The target is a phosphoribosyltransferase domain-containing protein from Micromonosporaceae, possibly a single domain of it.

Target sequence: MTSRTAQRTFTHRRVLRLTAHAYEQAVNLLAREVTNRIGPIEAIIGIANGGVPLSHSLAARLDARVLRVDAQHNPTDTIYTQATGHVTLDLRPLTTVLRDTRLLGNVLLVDDICGTGATIDALYPRLIPYLWAGSVVHTAVLCRNTGADYNPHLWIWDTDDWVHFPWEAPLPIATPVEDLAVPDTAQHH

Starting nanobody (VHH) sequence: QVQLVESGGGSVQAGGSLRLSCAASGKSIRSLAIGWFRQAPGKEREGVAALSFGPLNLYYADSVKGRFTVSLDNAKNTVYLQMNSLKPEDTALYYCAANDNRDDISIKPEEYDYWGQGTQVTVSA

Folding the sequences together gives this model.
């Protein structure tokens, strides 16, 4: 049992809205940063469910293989849900495709949000058996919540409230929103 | 402030197996880069395996590839070195080492700030 408990930061002042246009610009930026800082990507592992759209968008730009792992960090998808500290992982989508092979080279682990970092932290030990020596697993997300105690290798926004993604159901009309503006450069660690 | 305690060493016949443990305290293992080193009498200390998290990166020395495997248990804040198909030339004092720069994997002992006391592994013919 760990003594550290990171929590997502939500100010409740507004919902941070990622528009479809800003999403496409952010994916372009992230793909360029991956190419410049990492180089060719052999495989992208999308952390389901939130990371799956991003994994496919990035794979199209990076000409990379797409793989999937399932993770449930929260018991529900209710807005403003805090991390429970318990992550349930299912690697069967990955292992079914890999069978007796292993990944080699640069691998990109992708999610929409790094909330507390707990999912990435739980997943790294589980990936080790599926890597050849010399392989490197990098992490990239769109949003890093300011409450996270883990920094992904690459991310676009530091966020301090709930993020609404363009593939999600529309927000209620009266919801206070702030549109995320795409920066010139990605954040990196 | 980080403390490392190795365990699991011992004597084994060639072809046997041992699992070394490195229990860390003071910091979460995910915040560290971890190296396994060994030193045989009269020889220089050499890197055996290394693990970093900032990206996830694994290194094994050529002499142990396919025989040694790193694993970890975050709940116990412990890194393991599984040593299979042991040979007499694997006989050495094995050390766990760590540094705060979890982003860079290294096999150079001078890049590591924290060291365990070592655990002896002896492999007889």
């Amino acid at each position: 049992m760990t003594s550290r408990t990171a929590q997502r930061t939500f100010t409740h002042r507004r919902v941070l809205r990622l528009t479809a246009h800003a999403y496409e610009q952010a994916v372009n930026l992230l793909a360029r940063e991956v190419t410049n800082r990492i180089g060719p990507i052999e495989a992208i592992i999308g952390i389901a469910n939130g990371g799956v759209p991003l994994s496919h968008s990035l794979a199209a730009r990076l000409d990379a293989r797409v793989l999937r792992v399932d993770a449930q960090h929260n018991p529900t998808d209710t807005i403003y849900t805090q991390a429970t500290g318990h992550v349930t992982l299912d690697l069967r989508p990955l292992t079914t495709v890999l069978r007796d092979t292993r990944l080699l080279g640069n691998v990109l682990l992708v999610d929409d949000i790094c909330g507390t970092g707990a999912t990435i932290d739980a997943l790294y030990p589980r990936l080790i058996p599926y890597l050849w020596a010399g392989s490197v697993v990098h992490t990239a997300v769109l949003c890093r919540n300011t409450g996270a105690d883990y920094n992904p290798h690459l991310w676009i926004w530091d966020t301090d409230d709930w993020v609404h993604f363009p593939w999600e159901a529309p927000l209620p009309i009266a919801t206070p929103v702030e549109d995320l503006a795409v920066p010139d450069t990605a954040q990196h660690h | 402030q980080v403390q490392l305690v190795e365990s699991g060493g011992g004597s084994v016949q060639a072809g046997g197996s041992l699992r070394l443990s490195c229990a860390a305290s003071g910091k979460s293992i995910r915040s560290l880069a971890i190296g396994w080193f060994r030193q045989a009498p009269g020889k220089e200390r050499e890197g055996v395996a290394a693990l970093s998290f900032g990206p996830l990166n694994l290194y094994y020395a050529d002499s142990v590839k396919g025989r040694f495997t790193v694993s970890l248990d975050n709940a116990k804040n412990t890194v393991y070195l599984q040593m299979n198909s042991l040979k007499p030339e694997d006989t050495a004092l094995y050390y766990c080492a760590a540094n705060d720069n979890r982003d860079d994997i290294s096999i150079k002992p001078e890049e590591y700030d924290y060291w365990g006391q070592g655990t002896q592994v002896t492999v007889s013919a």

The site on the target includes a helical stretch from D121 to I128, a loop from L131 to S135, a strand from V136 to H138, and the loop residues Y150, H153 and H189. The starting binder meets it mainly through CDR2, along with R30 in CDR1 and framework residues L72 and N74. Numbering is sequential along each chain and follows no antibody scheme.

All structures and binding changes here are computed predictions, not measurements. Each variant is compared with its parent, the best design up to that point.

What does L58F, in the binder's CDR2, do?

Result: Predicted affinity rises, and this variant becomes the parent. Leucine rests against target I128 and L131. Phenylalanine keeps those contacts and the backbone hydrogen bond with G134 while also reaching W132 and A133. The ring's broader nonpolar surface probably outweighs the contacts lost between binder F53 and target Y124, and between binder L56 and target L131. Binder R102 also gains a hydrogen bond to target H189.

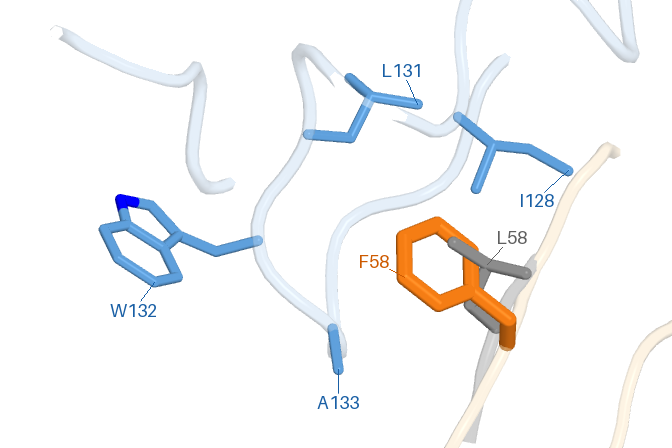
L58F beside target I128, L131, W132 and A133, with the old side chain gray, the new one orange and target residues blue. Each close-up shows one of several predicted models, with close polar atoms joined by dashes; a bond that most other predictions lack is treated as absent in the text.

How does the neighboring mutation N57S fare?

Result: The modelled interface improves, so S57 is kept. Asparagine lies against target V136, whereas serine only grazes S135 and V136. The contacts do not explain the gain, though a smaller residue may fit more easily here.

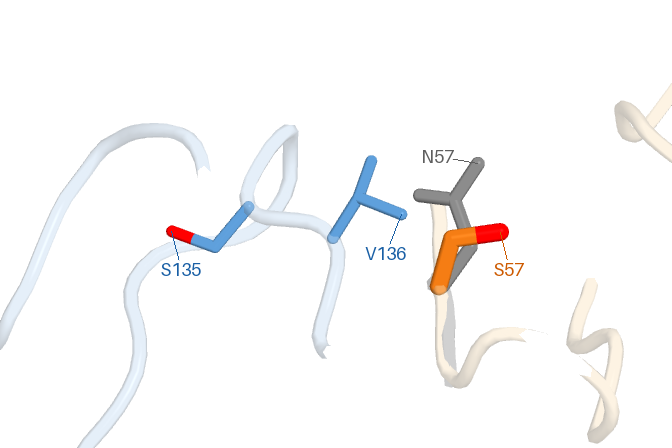
N57S with target S135 and V136.

What happens when R30G in CDR1 is paired with F53H in CDR2?

Result: The pair is predicted to be damaging, and the parent stays. Glycine gives up arginine's salt bridges to target D121 and D149, and histidine retains little of phenylalanine's contact with target Y124. Lost charge pairing is a plausible cause, but the mutations are not tested separately.

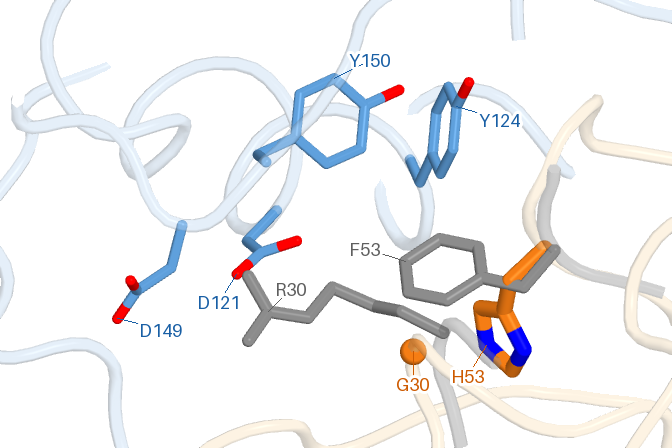
R30G and F53H with target D121, Y124, D149 and Y150.

What is the effect of G54S in CDR2?

Result: By the model, this variant is more likely to bind, and it is carried forward. Glycine has no stable target contact. Serine touches target Y150 and hydrogen bonds to Y150 and H153, suggesting that its small hydroxyl group suits these polar neighbors.

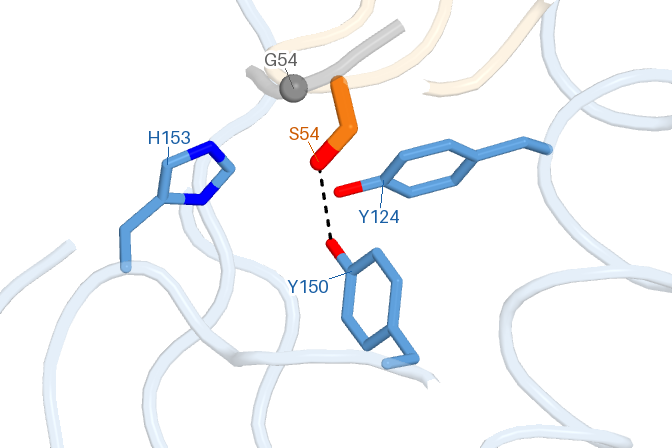
G54S with target Y124, Y150 and H153.

How does F53T compare with the parent?

Result: It is predicted to be advantageous and is kept. Threonine only brushes target Y124, against which phenylalanine lies. The contacts offer no clear reason for the gain, but the ring appears dispensable.

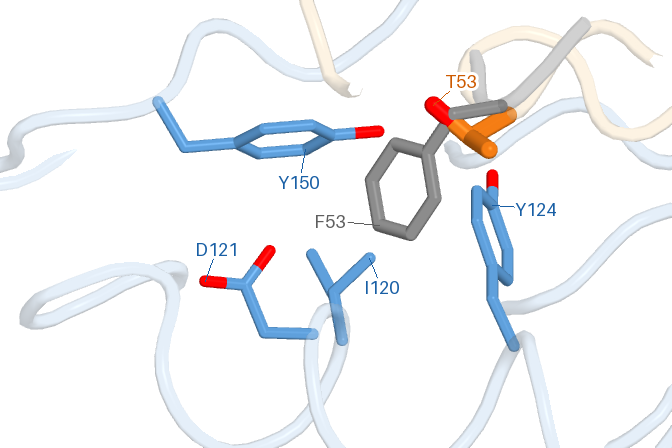
F53T with target I120, D121, Y124 and Y150.

What follows from combining R30Y and F58M?

Result: Predicted affinity falls sharply, and neither mutation is kept. Tyrosine still touches target D121 and bonds to its backbone but, being uncharged, loses the salt bridges to D121 and D149. Methionine holds target I128 and L131 but misses W132 and A133. Either loss could contribute.

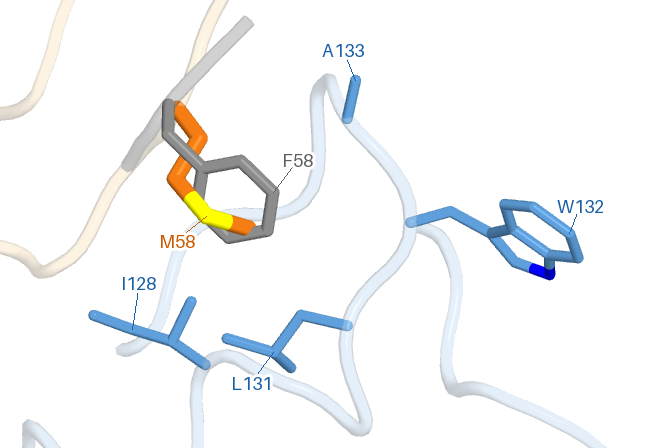
F58M with target I128, L131, W132 and A133.

What does S31N do in CDR1?

Result: It is predicted to be tolerated, with no clear gain, so S31 stays. Neither residue makes a lasting contact with the target.

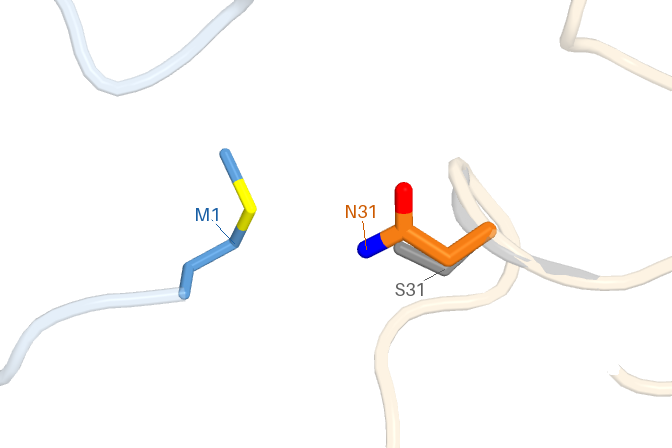
S31N with target M1.

How do T53V and P55F fare together in CDR2?

Result: The modelled interface improves, and both enter the parent. Valine, like threonine, only skims target Y124. F55 keeps proline's contacts with target V136 and H138 and adds H153. It also forms a backbone hydrogen bond with target V137 as binder L56 loses its own, perhaps because phenylalanine has the backbone NH that proline lacks. Binder S54 gains backbone hydrogen bonds to target Y124 and H153, and binder R30 now touches target Y150. Neither mutation can be credited alone.

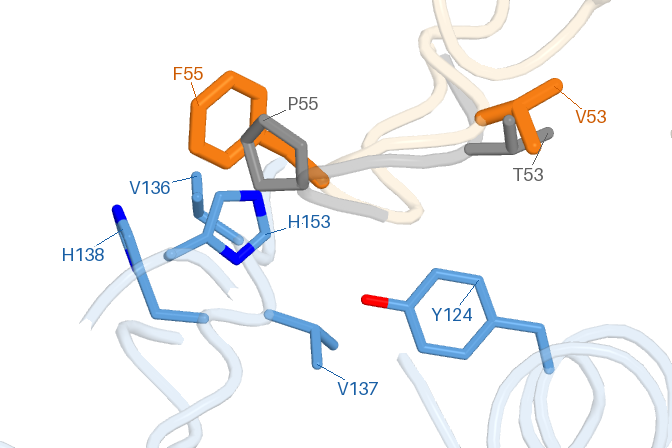
P55F and T53V with target Y124, V136, V137, H138 and H153.

What is the outcome of F55L?

Result: Predicted affinity is about the same, and F55 remains. Leucine touches the same target residues and keeps the backbone bond with V137, so an aromatic ring seems unnecessary here.

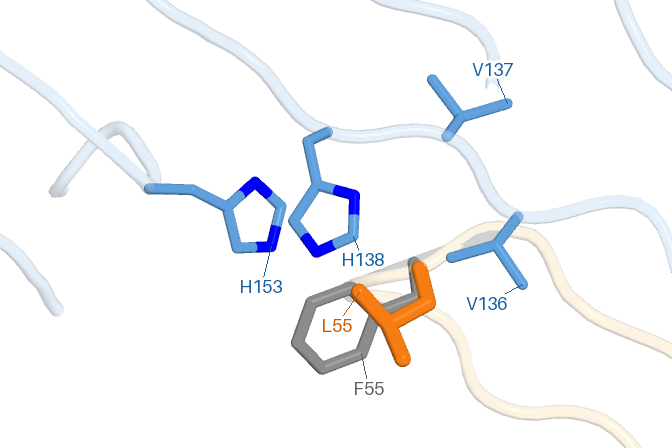
F55L with target V136, V137, H138 and H153.

What happens with F55E plus S57I?

Result: The variant is far less likely to bind, by the model, and is dropped. It cannot be placed reliably on the target, so its contacts are unknown. Glutamate may put a charge against nonpolar target V136, while isoleucine may crowd the spot where the parent's S57 bonds to the backbone of target S135.

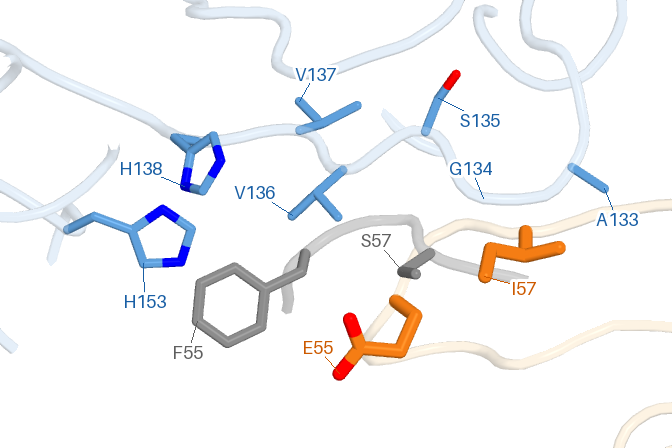
F55E and S57I with target A133 through H138 and H153.

How does the interface respond to F58V?

Result: The modelled interface deteriorates greatly, so F58 stays. The backbone bond with target G134 survives, but packing against I128, L131, W132 and A133 disappears. Valine is hydrophobic yet apparently too short to reach them.

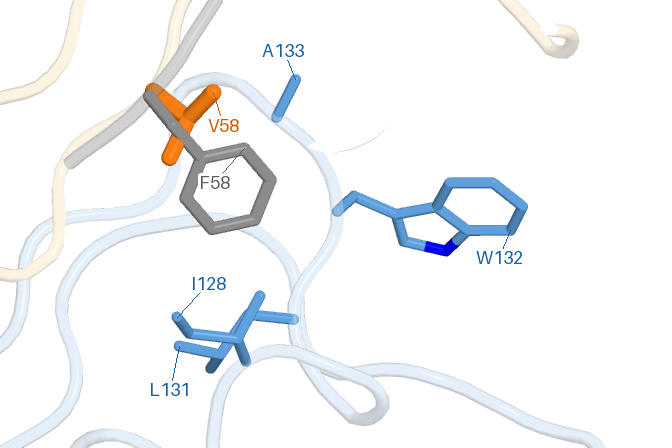
F58V with target I128, L131, W132 and A133.

What does L56D do in CDR2?

Result: It is predicted to be severely damaging and is discarded. Leucine nestles among target Y124, L127, I128, L131 and V137, while the variant has no dependable modelled position. Burying a charge in this hydrophobic pocket is probably very costly.

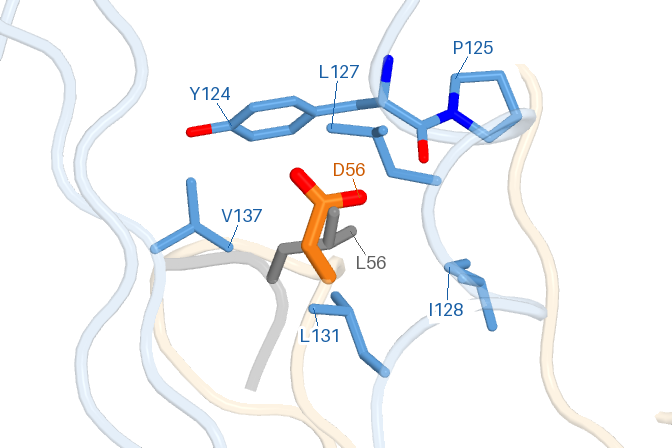
L56D laid onto the parent's pose, with target Y124, P125, L127, I128, L131 and V137.

How does R30Y fare alongside F55I?

Result: Predicted affinity falls steeply, and the parent stands. No trustworthy arrangement of the complex emerges. Tyrosine removes the charge that pairs with target D121, and isoleucine, branched near the backbone, might fit poorly against the target strand. Their shares of the loss are unknown.

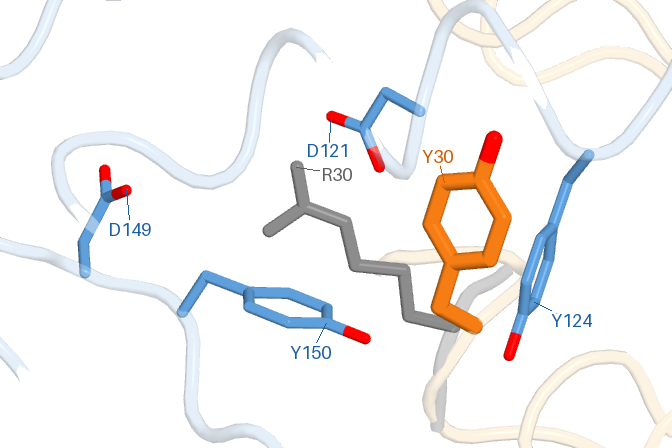
R30Y laid onto the parent's pose, with target D121, Y124, D149 and Y150.

What comes of F55P together with L56D?

Result: The model rates binding much less likely, and both are rejected. The binder's placement is again uncertain. L56D is very damaging by itself and could account for this, so any added cost of proline is hidden.

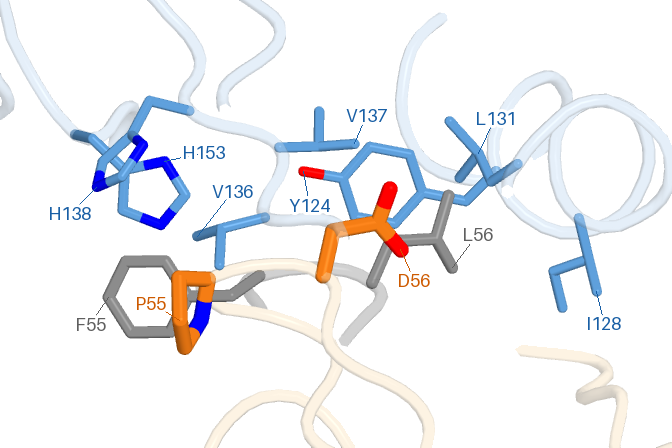
F55P and L56D laid onto the parent's pose, with target Y124, I128, L131, V136, V137, H138 and H153.

What is the effect of F58Y?

Result: The modelled interface deteriorates markedly, and F58 is retained. Tyrosine keeps the bond with target G134 and adds hydrogen bonds to the backbones of L131 and A133, but packs only against A133, losing I128, L131 and W132. Satisfying the hydroxyl may pull the ring off this hydrophobic patch, a loss the new bonds apparently cannot repay.

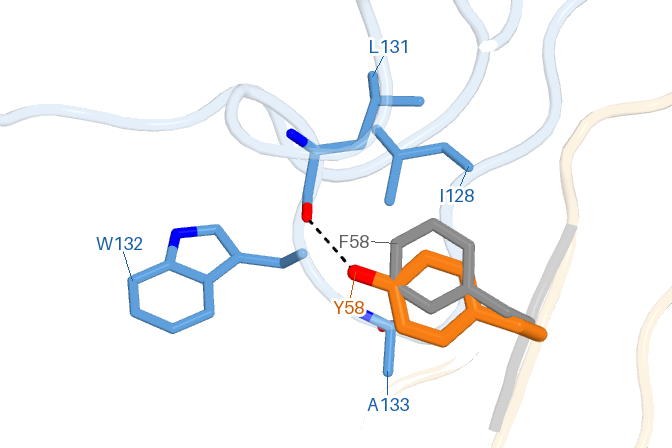
F58Y with target I128, L131, W132 and A133.

How does Y59W in CDR2 compare?

Result: Predicted affinity holds roughly steady, and Y59 stays. Both rings merely graze target A133. A new hydrogen bond from binder N74 to target D121 brings no evident benefit.

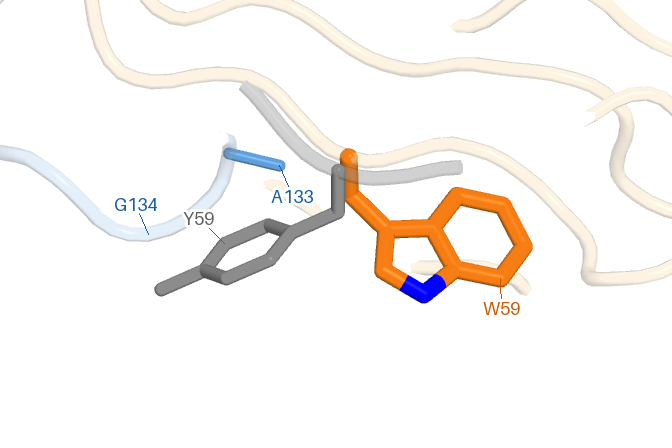
Y59W with target A133 and G134.

What does R102W do in CDR3?

Result: The mutation is predicted to be tolerated, without a gain, and is not adopted. Arginine touches target H189 and bonds to its backbone, while tryptophan lies against H153 and H189. Binder L72 loses target P125, and binder N74 trades its bond to the backbone of target D121 for another to that residue. These exchanges may cancel out.

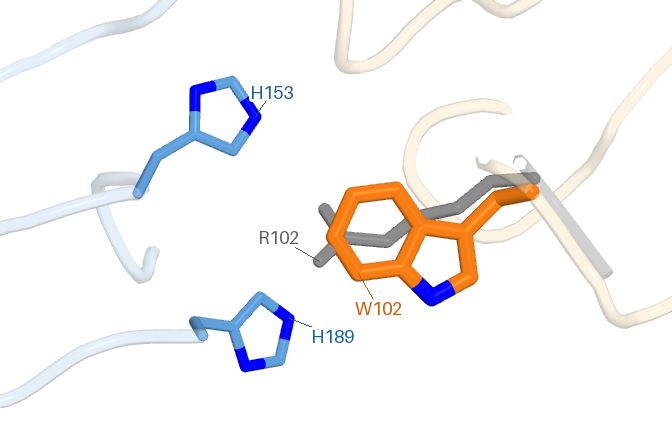
R102W with target H153 and H189.

What happens with L56V?

Result: Predicted affinity falls a long way, so L56 stays. Valine still meets target Y124, I128, L131 and V137 but no longer reaches L127. The pocket seems to need filling as well as nonpolar chemistry.

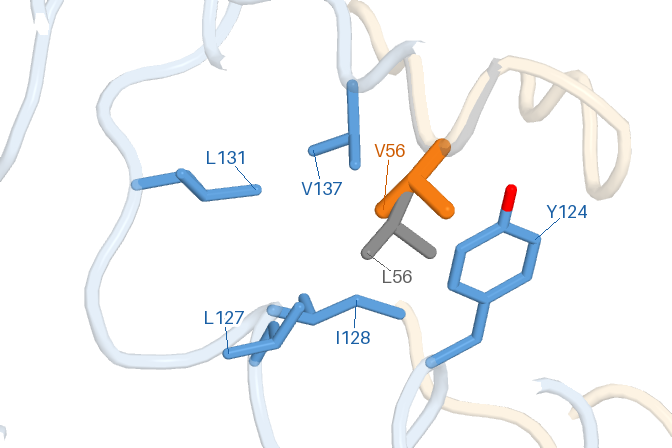
L56V with target Y124, L127, I128, L131 and V137.

The best design overall carries F53V, G54S, P55F, N57S and L58F relative to the start. By the model it is far more likely to bind than the starting nanobody, and its interface is predicted with confidence.

Final sequence: QVQLVESGGGSVQAGGSLRLSCAASGKSIRSLAIGWFRQAPGKEREGVAALSVSFLSFYYADSVKGRFTVSLDNAKNTVYLQMNSLKPEDTALYYCAANDNRDDISIKPEEYDYWGQGTQVTVSA

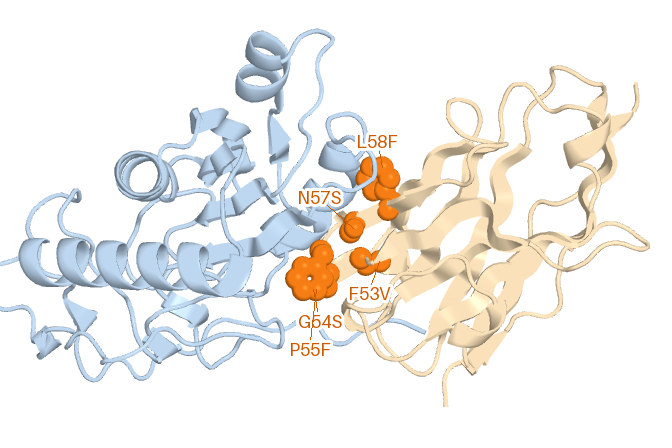
The whole final complex, with the target pale blue, the binder pale orange and side chains that differ from the start as orange spheres.

Against this target, the predictions favor an interface carried by binder positions 54 to 58, with backbone hydrogen bonds to target V137 and G134. They prefer leucine at 56, between the target's helix and strand, and phenylalanine at 58, across target I128, L131, W132 and A133. Position 55 accepts hydrophobic phenylalanine or leucine, while small, polar serine suits 54 and 57. Nearby, threonine or valine serves at 53. Arginine at 30, paired with target D121, looks worth keeping, although it is only ever replaced alongside another mutation. The substitutions tried at 31, 59 and 102 matter little.

The predictions argue against a charged or shorter side chain at 56 and against valine or tyrosine at 58. Less certainly, since they appear only in paired mutations, glutamate or isoleucine at 55, isoleucine at 57 and methionine at 58 are also disfavored.